# Side-chain swaps in a nanobody against a helix-turn-helix transcriptional regulator

Target, a helix-turn-helix transcriptional regulator (possibly a single domain): MHDEQRTEQVFVAGTDNVINVPVESTPPHCNWHRADILCAIRKAGSSLSALSREAGLSSSSLSNVFYRPWPRAERIIAEFLDKDPAEIWPERYR

Starting nanobody (VHH): QVQLVESGGGLVQVGGSLRLSCVVSGSIVFSFGSGWYRQAPGKRREMVADIKNNGSAKYAGSVKGRFTISRDNAKKTSYLQMNNVKPEDTGVYYCRLGRRLAYWGQGTQVTVSS

This is the structural model for those sequences.
Amino acid sequence: MHDEQRTEQVFVAGTDNVINVPVESTPPHCNWHRADILCAIRKAGSSLSALSREAGLSSSSLSNVFYRPWPRAERIIAEFLDKDPAEIWPERYR
Amino acid sequence: QVQLVESGGGLVQVGGSLRLSCVVSGSIVFSFGSGWYRQAPGKRREMVADIKNNGSAKYAGSVKGRFTISRDNAKKTSYLQMNNVKPEDTGVYYCRLGRRLAYWGQGTQVTVSS
């Protein structure tokens, strides 16, 4: 059985072109939906409020990441999910 | 400020056991993945054991079946249980928390003597 490189179609900014790019080497072109981020944290065995408390913040503080760029919170969440922040918030890391 | 402090190292006889501890303090998400590394004299630092945030653990082939990584979230402490130690296990042992946002301890010496 051949190993297949997984790809996805992405829109090339500033053009009308769509290209196939390797999923593992290319971050998504749009931010994850907040629901998907929260679900991923729960599936990995925690919650946003638990991560917030562990980081020394109030239980609700990390949720502010959904409303505006906050590099510290983005790194905390991404580290917990074993991802680069740009994979989760590509629109914030351009 | 985040600190990782290793302890429990020392002199141990071949075939003996040792339990290393890594206490994490400061404003840090302890739920990050963690690991233990070692550096023998004249060698590069190498992975000994790694545990992901989902609880999945992996080990270097040279220690598989003899060492066990574990952690206590309430105490913010990571452990490396070293059983049936061998002379080649001699070195400085370091704990690590996180991967991309990684924190390292200062190390604890383990010396295996016959």

All structures and outcomes were computed rather than measured, so each statement about binding rests on a predicted interface. Numbering is sequential along each chain and follows no antibody scheme.

The starting site combined the target's helical residues Glu54, Ala55, Arg75, Ile76, Glu79 and Phe80 with a loop around Asp82, placing acidic groups beside nonpolar surface. The nanobody's CDR1 loop spanned target Glu54 and Phe80, CDR2 met Phe80, and CDR3 lay along the stretch from Arg75 to Lys83.

## CDR3 and CDR1 around target Glu79

Round 1 introduced p.Arg100Tyr in CDR3, and the modelled interaction got weaker. Binder Arg100 had formed a salt bridge with target Asp82, hydrogen-bonded to that residue's backbone and rested against Lys83, while its own backbone bonded to Glu79. The variant could not be placed reliably, but losing a positive charge beside an acidic loop was a plausible cost.

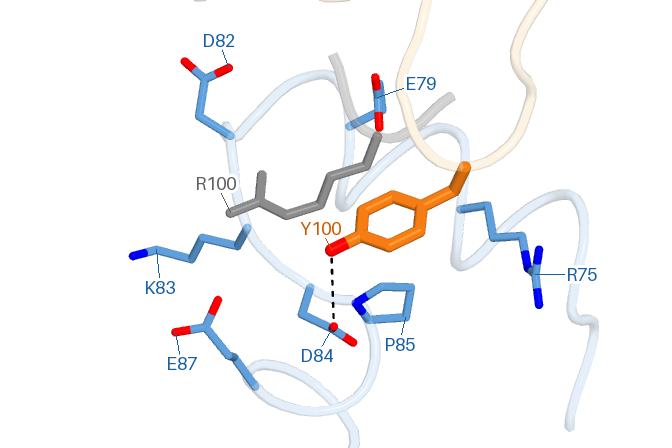
The p.Arg100Tyr swap, with the old side chain in gray, the new one in orange, and target residues including Glu79, Asp82 and Lys83 in blue. These views use one predicted model apiece and draw its polar contacts as dashes; some don't hold up in repeat predictions, and the text doesn't count them.

Round 2 paired p.Phe32Val in CDR1 with p.Arg100Tyr and was predicted to diminish binding. Binder Phe32 had covered target Ile76, Glu79 and Phe80. No dependable pose emerged, and because the tyrosine had already been unfavorable alone, the valine's part remained unknown.

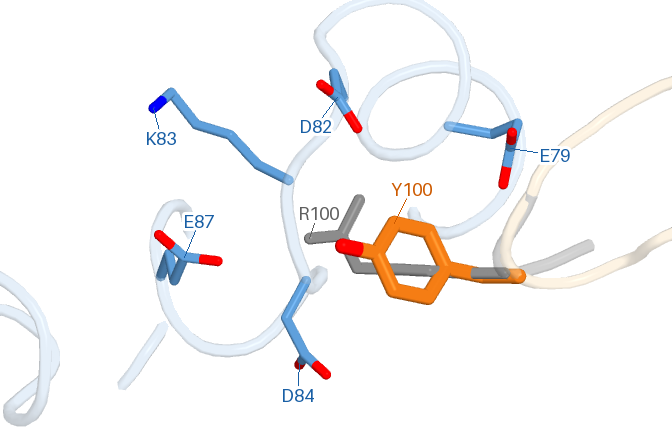
The p.Arg100Tyr swap, overlaid on the earlier pose near target Glu79, Asp82 and Asp84.

In round 3, p.Phe32Ile alone was predicted to destabilize the complex. Isoleucine kept the position hydrophobic but replaced the flat ring beside target Ile76 and Phe80 with a branched chain. Its shape may have fitted poorly, though the model was too uncertain to show this. The starting design remained the running best.

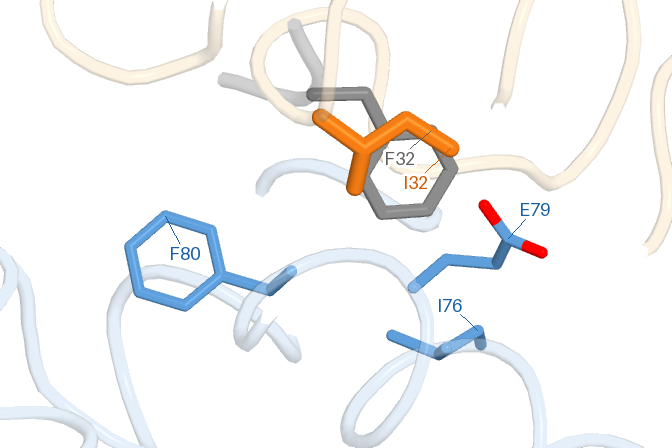
The p.Phe32Ile swap beside target Ile76, Glu79 and Phe80.

Round 4 combined p.Ile28Val in CDR1 with p.Leu101Phe in CDR3, and the modelled interaction got stronger. Binder residue 28 only grazed target Glu54 and Ala55 in either form. At binder position 101, leucine had lain against target Arg75 and Glu79, whereas phenylalanine met Arg75 and Pro85 and kept the backbone hydrogen bond to Glu79. Binder Ser31 lost its packing against target Phe80. Aromatic rings sit well against proline and arginine, making Phe101 the likelier contributor, although neither swap was isolated. Both were carried forward.

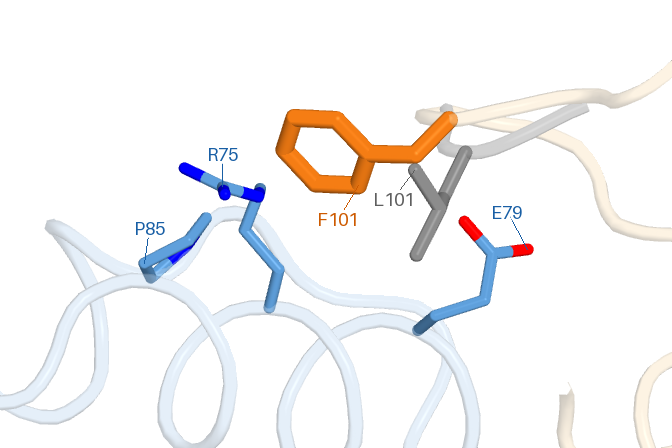
The p.Leu101Phe swap with target Arg75, Glu79 and Pro85.

## The target's Glu54 helix, Phe80 and acidic loop

Round 5 made two CDR1 swaps, p.Ser27Ile and p.Ser31Arg, which together were predicted to diminish binding. Binder residue 27 stayed at the fringe of the site. Binder Ser31 had hydrogen-bonded to target Glu54; arginine formed a salt bridge there, bonded to Ser46 and the Gly45 backbone, and leaned on Ser46 and Phe80. Meanwhile, binder Phe30 lost its backbone bond to target Glu54. The contacts did not clearly explain the result, and neither swap was kept.

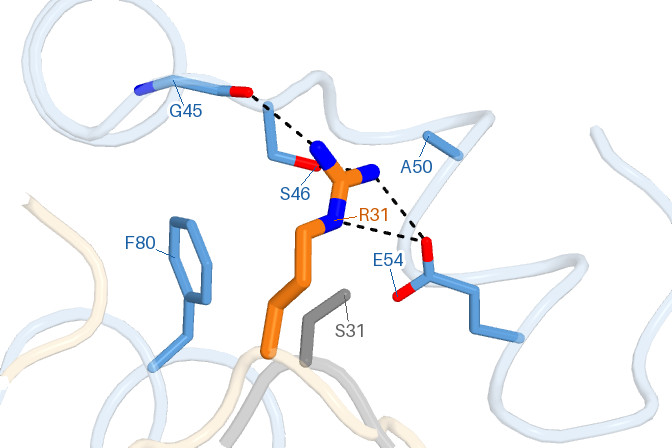
The p.Ser31Arg swap among target Gly45, Ser46, Glu54 and Phe80.

With p.Phe30Tyr and p.Arg100Tyr in round 6, the modelled interaction weakened. Binder Phe30 had engaged target Glu54 through its backbone, while Arg100 in the running best formed salt bridges with both target Asp82 and Asp84. The variant's placement was uncertain. Removing that charge could have been enough to account for the decline.

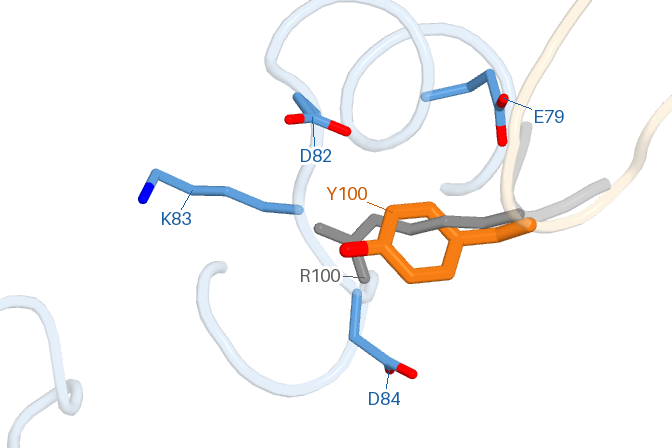
The p.Arg100Tyr swap facing target Glu79, Asp82, Lys83 and Asp84.

Round 7 joined p.Ser27Ile to the CDR2 swap p.Asn53Leu and was predicted to destabilize the complex severely. Binder Ser27 had made only glancing contact, but Asn53 had rested on target Phe80 and hydrogen-bonded to its backbone. Leucine's side chain cannot form such a bond, which may have mattered. Without a trustworthy pose or separate swaps, the cause stayed open.

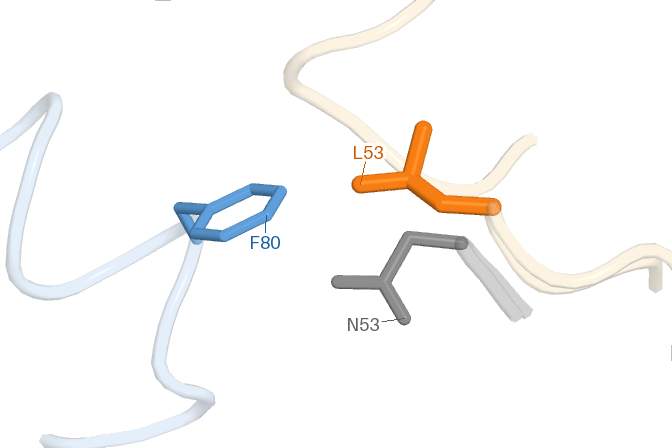
The p.Asn53Leu swap, superimposed on the earlier pose beside target Phe80.

Round 8 applied p.Arg100Tyr alone to the running best, and it was again predicted to diminish binding. The new contacts could not be assigned. A neutral ring presumably made a poor substitute for the arginine's salt bridges to target Asp82 and Asp84.

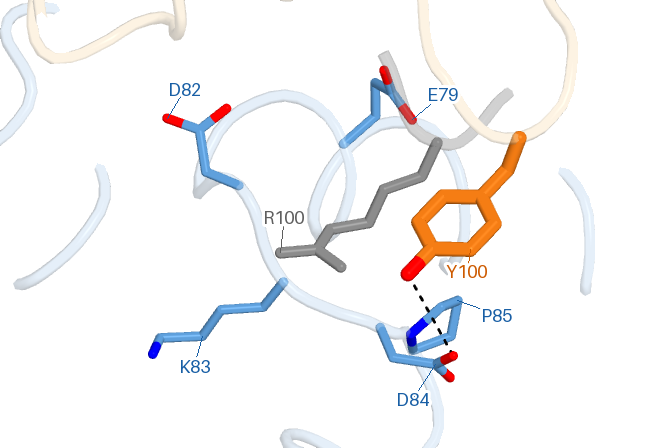
The p.Arg100Tyr swap near target Glu79, Asp82, Asp84 and Pro85.

In round 9, p.Gly98Trp and p.Arg100His in CDR3 made the modelled interaction far weaker. Binder Gly98 had only brushed target Glu79, and tryptophan there may have crowded the helix or restricted the loop. Histidine, shorter than arginine and mostly uncharged, was unlikely to preserve the salt bridges to the target's aspartates. No reliable structure supported either explanation.

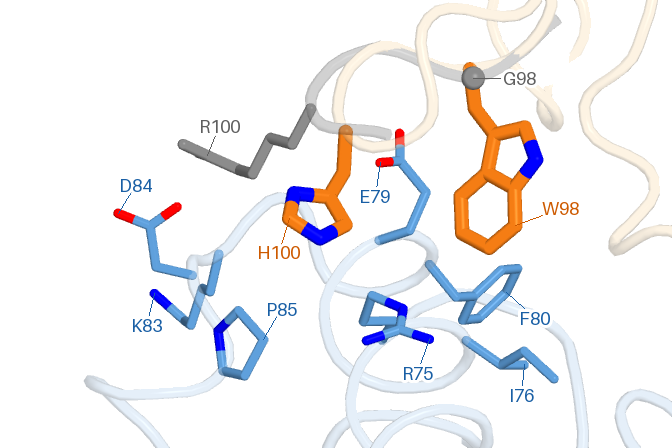
The p.Gly98Trp and p.Arg100His swaps, overlaid on the earlier pose near target Arg75, Glu79, Phe80 and Asp84.

Round 10 brought p.Phe32Tyr together with p.Arg100Ile, a pair predicted to destabilize the complex. The first added a hydroxyl to a ring that had lain against target Ile76, Glu79 and Phe80, and the second removed the charge facing the acidic loop. The pose was unresolved, but the result fitted the earlier losses of binder Arg100.

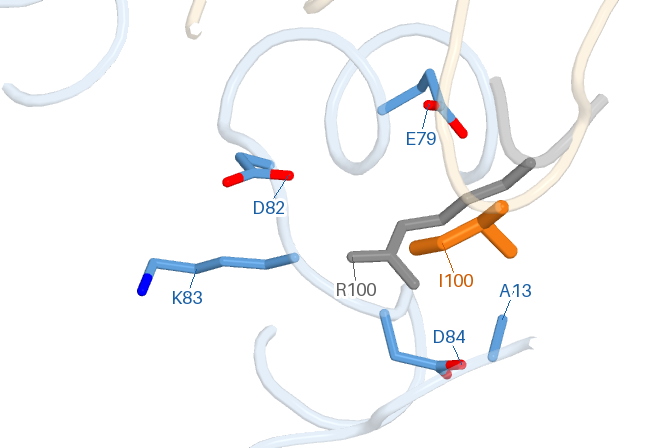
The p.Arg100Ile swap with target Glu79, Asp82, Lys83 and Asp84.

## The CDR2 edge and the end of CDR1

Round 11 tried p.Asn54Arg in CDR2, and predicted binding was essentially unchanged. Binder Asn54 had lacked a consistent partner, whereas arginine reached target Ala44 and Gly45. Binder Lys52 gained a salt bridge to target Asp82, but binder Asn53 lost its bond to the backbone of target Phe80. Gains and losses may have cancelled, and the swap was not retained.

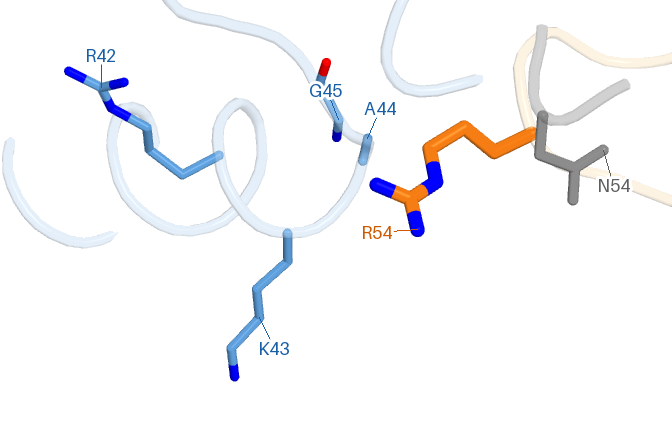
The p.Asn54Arg swap next to target Arg42, Lys43, Ala44 and Gly45.

In round 12, p.Phe32Val on its own was predicted to boost binding. Valine kept contact with target Glu79 and Phe80 but gave up Ile76. Binder Val29 shifted from target Ala55 to Leu51, and binder Phe30 and Ser31 lost their backbone bonds to target Glu54. The smaller side chain may have let CDR1 settle differently. The larger isoleucine of round 3 perhaps did not allow this, although it was tried on a different background. Val32 joined the running best, a benefit that the paired swaps of round 2 had not revealed.

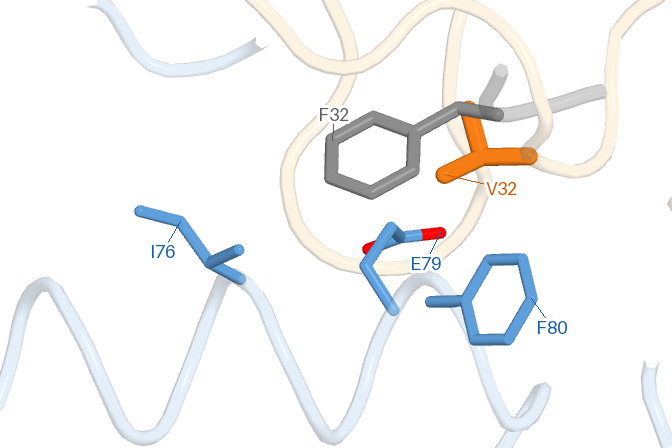
The p.Phe32Val swap beside target Ile76, Glu79 and Phe80.

## CDR3 and the start of CDR1

Round 13 introduced p.Arg100Ser, and the modelled interaction got much weaker. Binder Arg100 had still been salt-bridged to target Asp82 and had lain along Lys83 and Asp84. The variant had no credible placement, but serine's lack of both charge and reach offered a likely reason.

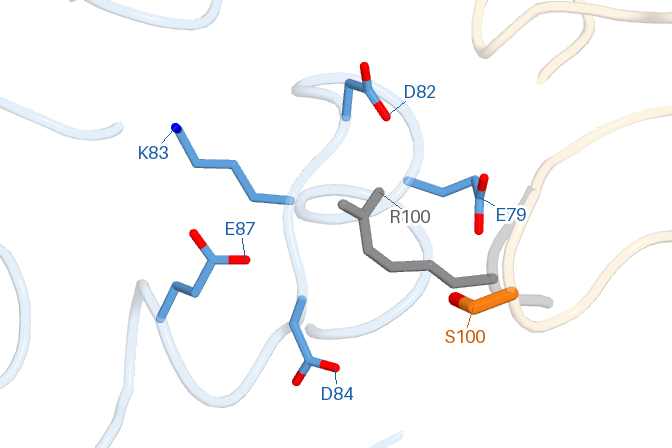
The p.Arg100Ser swap, laid over the earlier pose near target Asp82, Lys83 and Asp84.

Round 14 returned to p.Arg100Tyr, now predicted to diminish binding sharply. Its contacts were again uncertain. Since large and small replacements had both fared badly, bulk alone seemed unable to stand in for a positive charge near target Asp82.

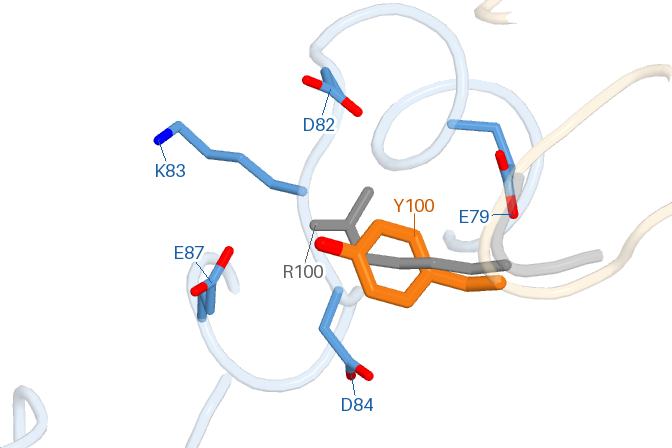
The p.Arg100Tyr swap alongside target Glu79, Asp82, Asp84 and Glu87.

Round 15 combined p.Val29Tyr with p.Phe101Gln and was predicted to destabilize the complex greatly. Binder Val29 had nestled against target Leu51, and binder Phe101 against target Arg75 and Pro85. Tyrosine may have been too large for the first spot, or glutamine too polar for the second. The model gave no firm pose, and the two effects could not be separated.

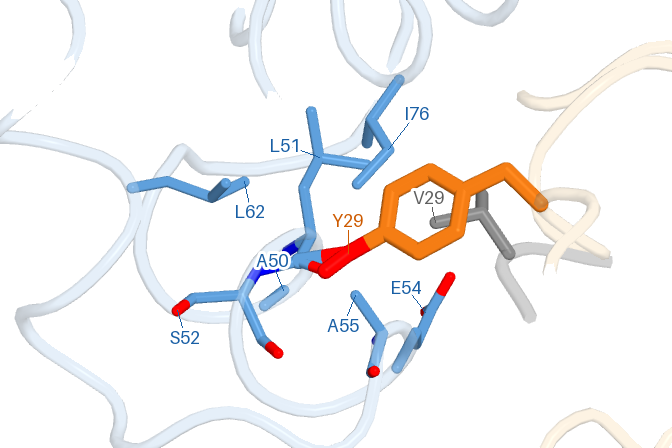
The p.Val29Tyr swap among target Leu51, Glu54, Ala55 and Ile76.

After p.Ser27Asp and p.Phe101Asn in round 16, the modelled interaction was far weaker. Aspartate put a negative charge at a position skirting target Glu54, and asparagine removed the ring that had met target Arg75 and Pro85. Either could have hurt, and the variant's geometry was unreliable. As in round 15, a polar residue at binder position 101 accompanied a large decline.

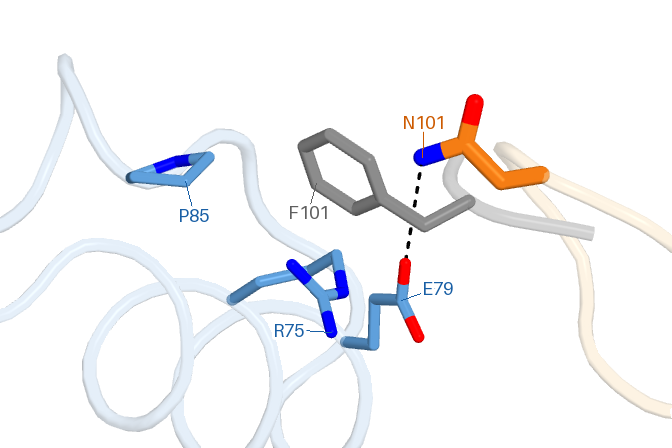
The p.Phe101Asn swap with target Arg75, Glu79 and Pro85.

## The target's Gly45 loop and Pro85 patch

Round 17 paired p.Ser31Arg with p.Asn54Arg and was predicted to stabilize the complex greatly. Binder Ser31 had been only lightly touching target Glu54 and Phe80. Arginine there formed a salt bridge with Glu54, lay against Phe80, and hydrogen-bonded to Ser46 and the Gly45 backbone. At the previously unengaged binder position 54, arginine bonded to the backbone of target Lys43, rested on Ala44, and bonded through its own backbone to Asp82.

Binder Lys52 and Asn53 also gained contacts with target Asp82, while binder Arg99 and Arg100 lost theirs and Arg100 formed a salt bridge with target Asp84. Neither new arginine had brought a gain in its earlier round. They may have needed each other or Val32, or Ile27 may have masked a benefit in round 5. Both were carried forward.

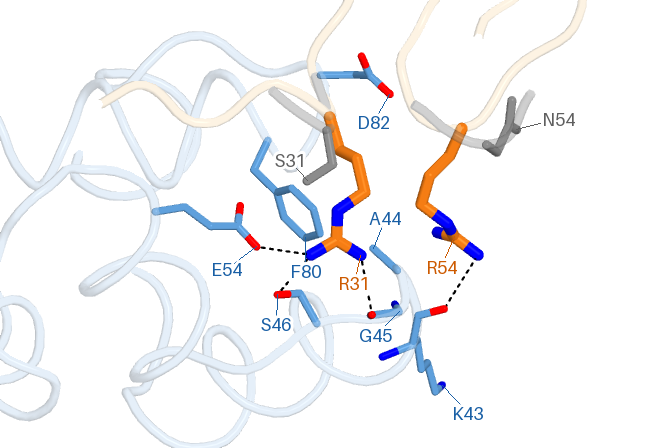
The p.Ser31Arg and p.Asn54Arg swaps with target Lys43, Ala44, Gly45, Ser46, Glu54, Phe80 and Asp82.

In round 18, p.Val28Met and p.Phe101Tyr were predicted to diminish binding steeply. Binder residue 28 kept its backbone-to-backbone bond with target Glu54. Binder Tyr101 still met target Arg75 and Pro85, but traded packing against Glu79 for a backbone hydrogen bond. These modest changes did not explain so large a decline, and both swaps were dropped.

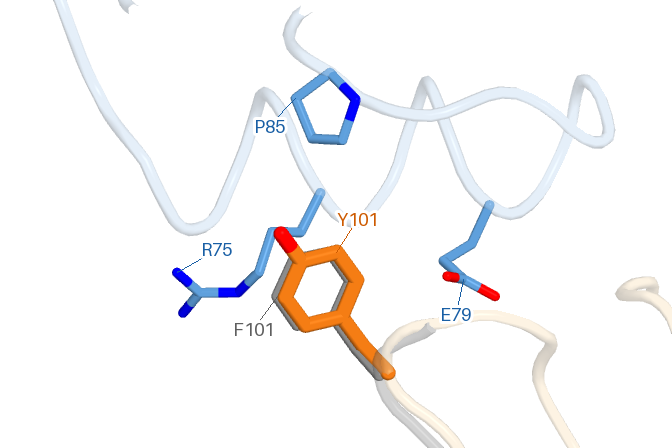
The p.Phe101Tyr swap beside target Arg75, Glu79 and Pro85.

## The whole interface

The best design overall came from round 17 and carried p.Ile28Val, p.Ser31Arg, p.Phe32Val, p.Asn54Arg and p.Leu101Phe. Its interface was modelled with confidence, and its predicted binding was far stronger than that of the starting design.

Final nanobody: QVQLVESGGGLVQVGGSLRLSCVVSGSVVFRVGSGWYRQAPGKRREMVADIKNRGSAKYAGSVKGRFTISRDNAKKTSYLQMNNVKPEDTGVYYCRLGRRFAYWGQGTQVTVSS

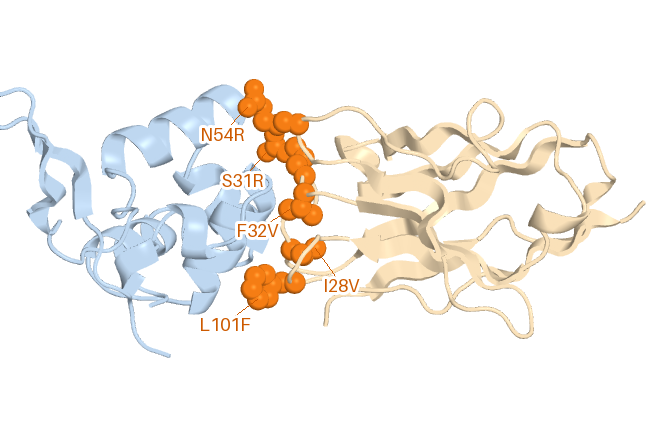
The final complex, with the target in pale blue, the binder in pale orange and side chains that differ from the start as orange spheres.

The predictions favored long, positively charged side chains at the target's acidic groups and accessible backbone. Binder Arg100 served the Asp82–Asp84 loop, binder Arg31 linked target Glu54 with Gly45 and Ser46, and binder Arg54 reached target Lys43 and Ala44, the last two arginines being favored as a pair. For packing, the models preferred phenylalanine at binder position 101, against target Arg75, Glu79 and Pro85, and compact valines at 29 and 32, against target Leu51 and Glu79 respectively. Hydrogen bonds completed the interface, from binder Asn53 to target Phe80 and Asp82, from the binder backbone at 99 and 100 to target Glu79, and from that at 28 to target Glu54.

The predictions most consistently disfavored replacing binder Arg100, and they also disfavored isoleucine at 32 in the starting design. Other binder changes warranted caution but were seen only in pairs: polar residues or tyrosine at 101, tyrosine at 29, 30 or 32, tryptophan at 98, leucine at 53, methionine at 28, and isoleucine or aspartate at 27.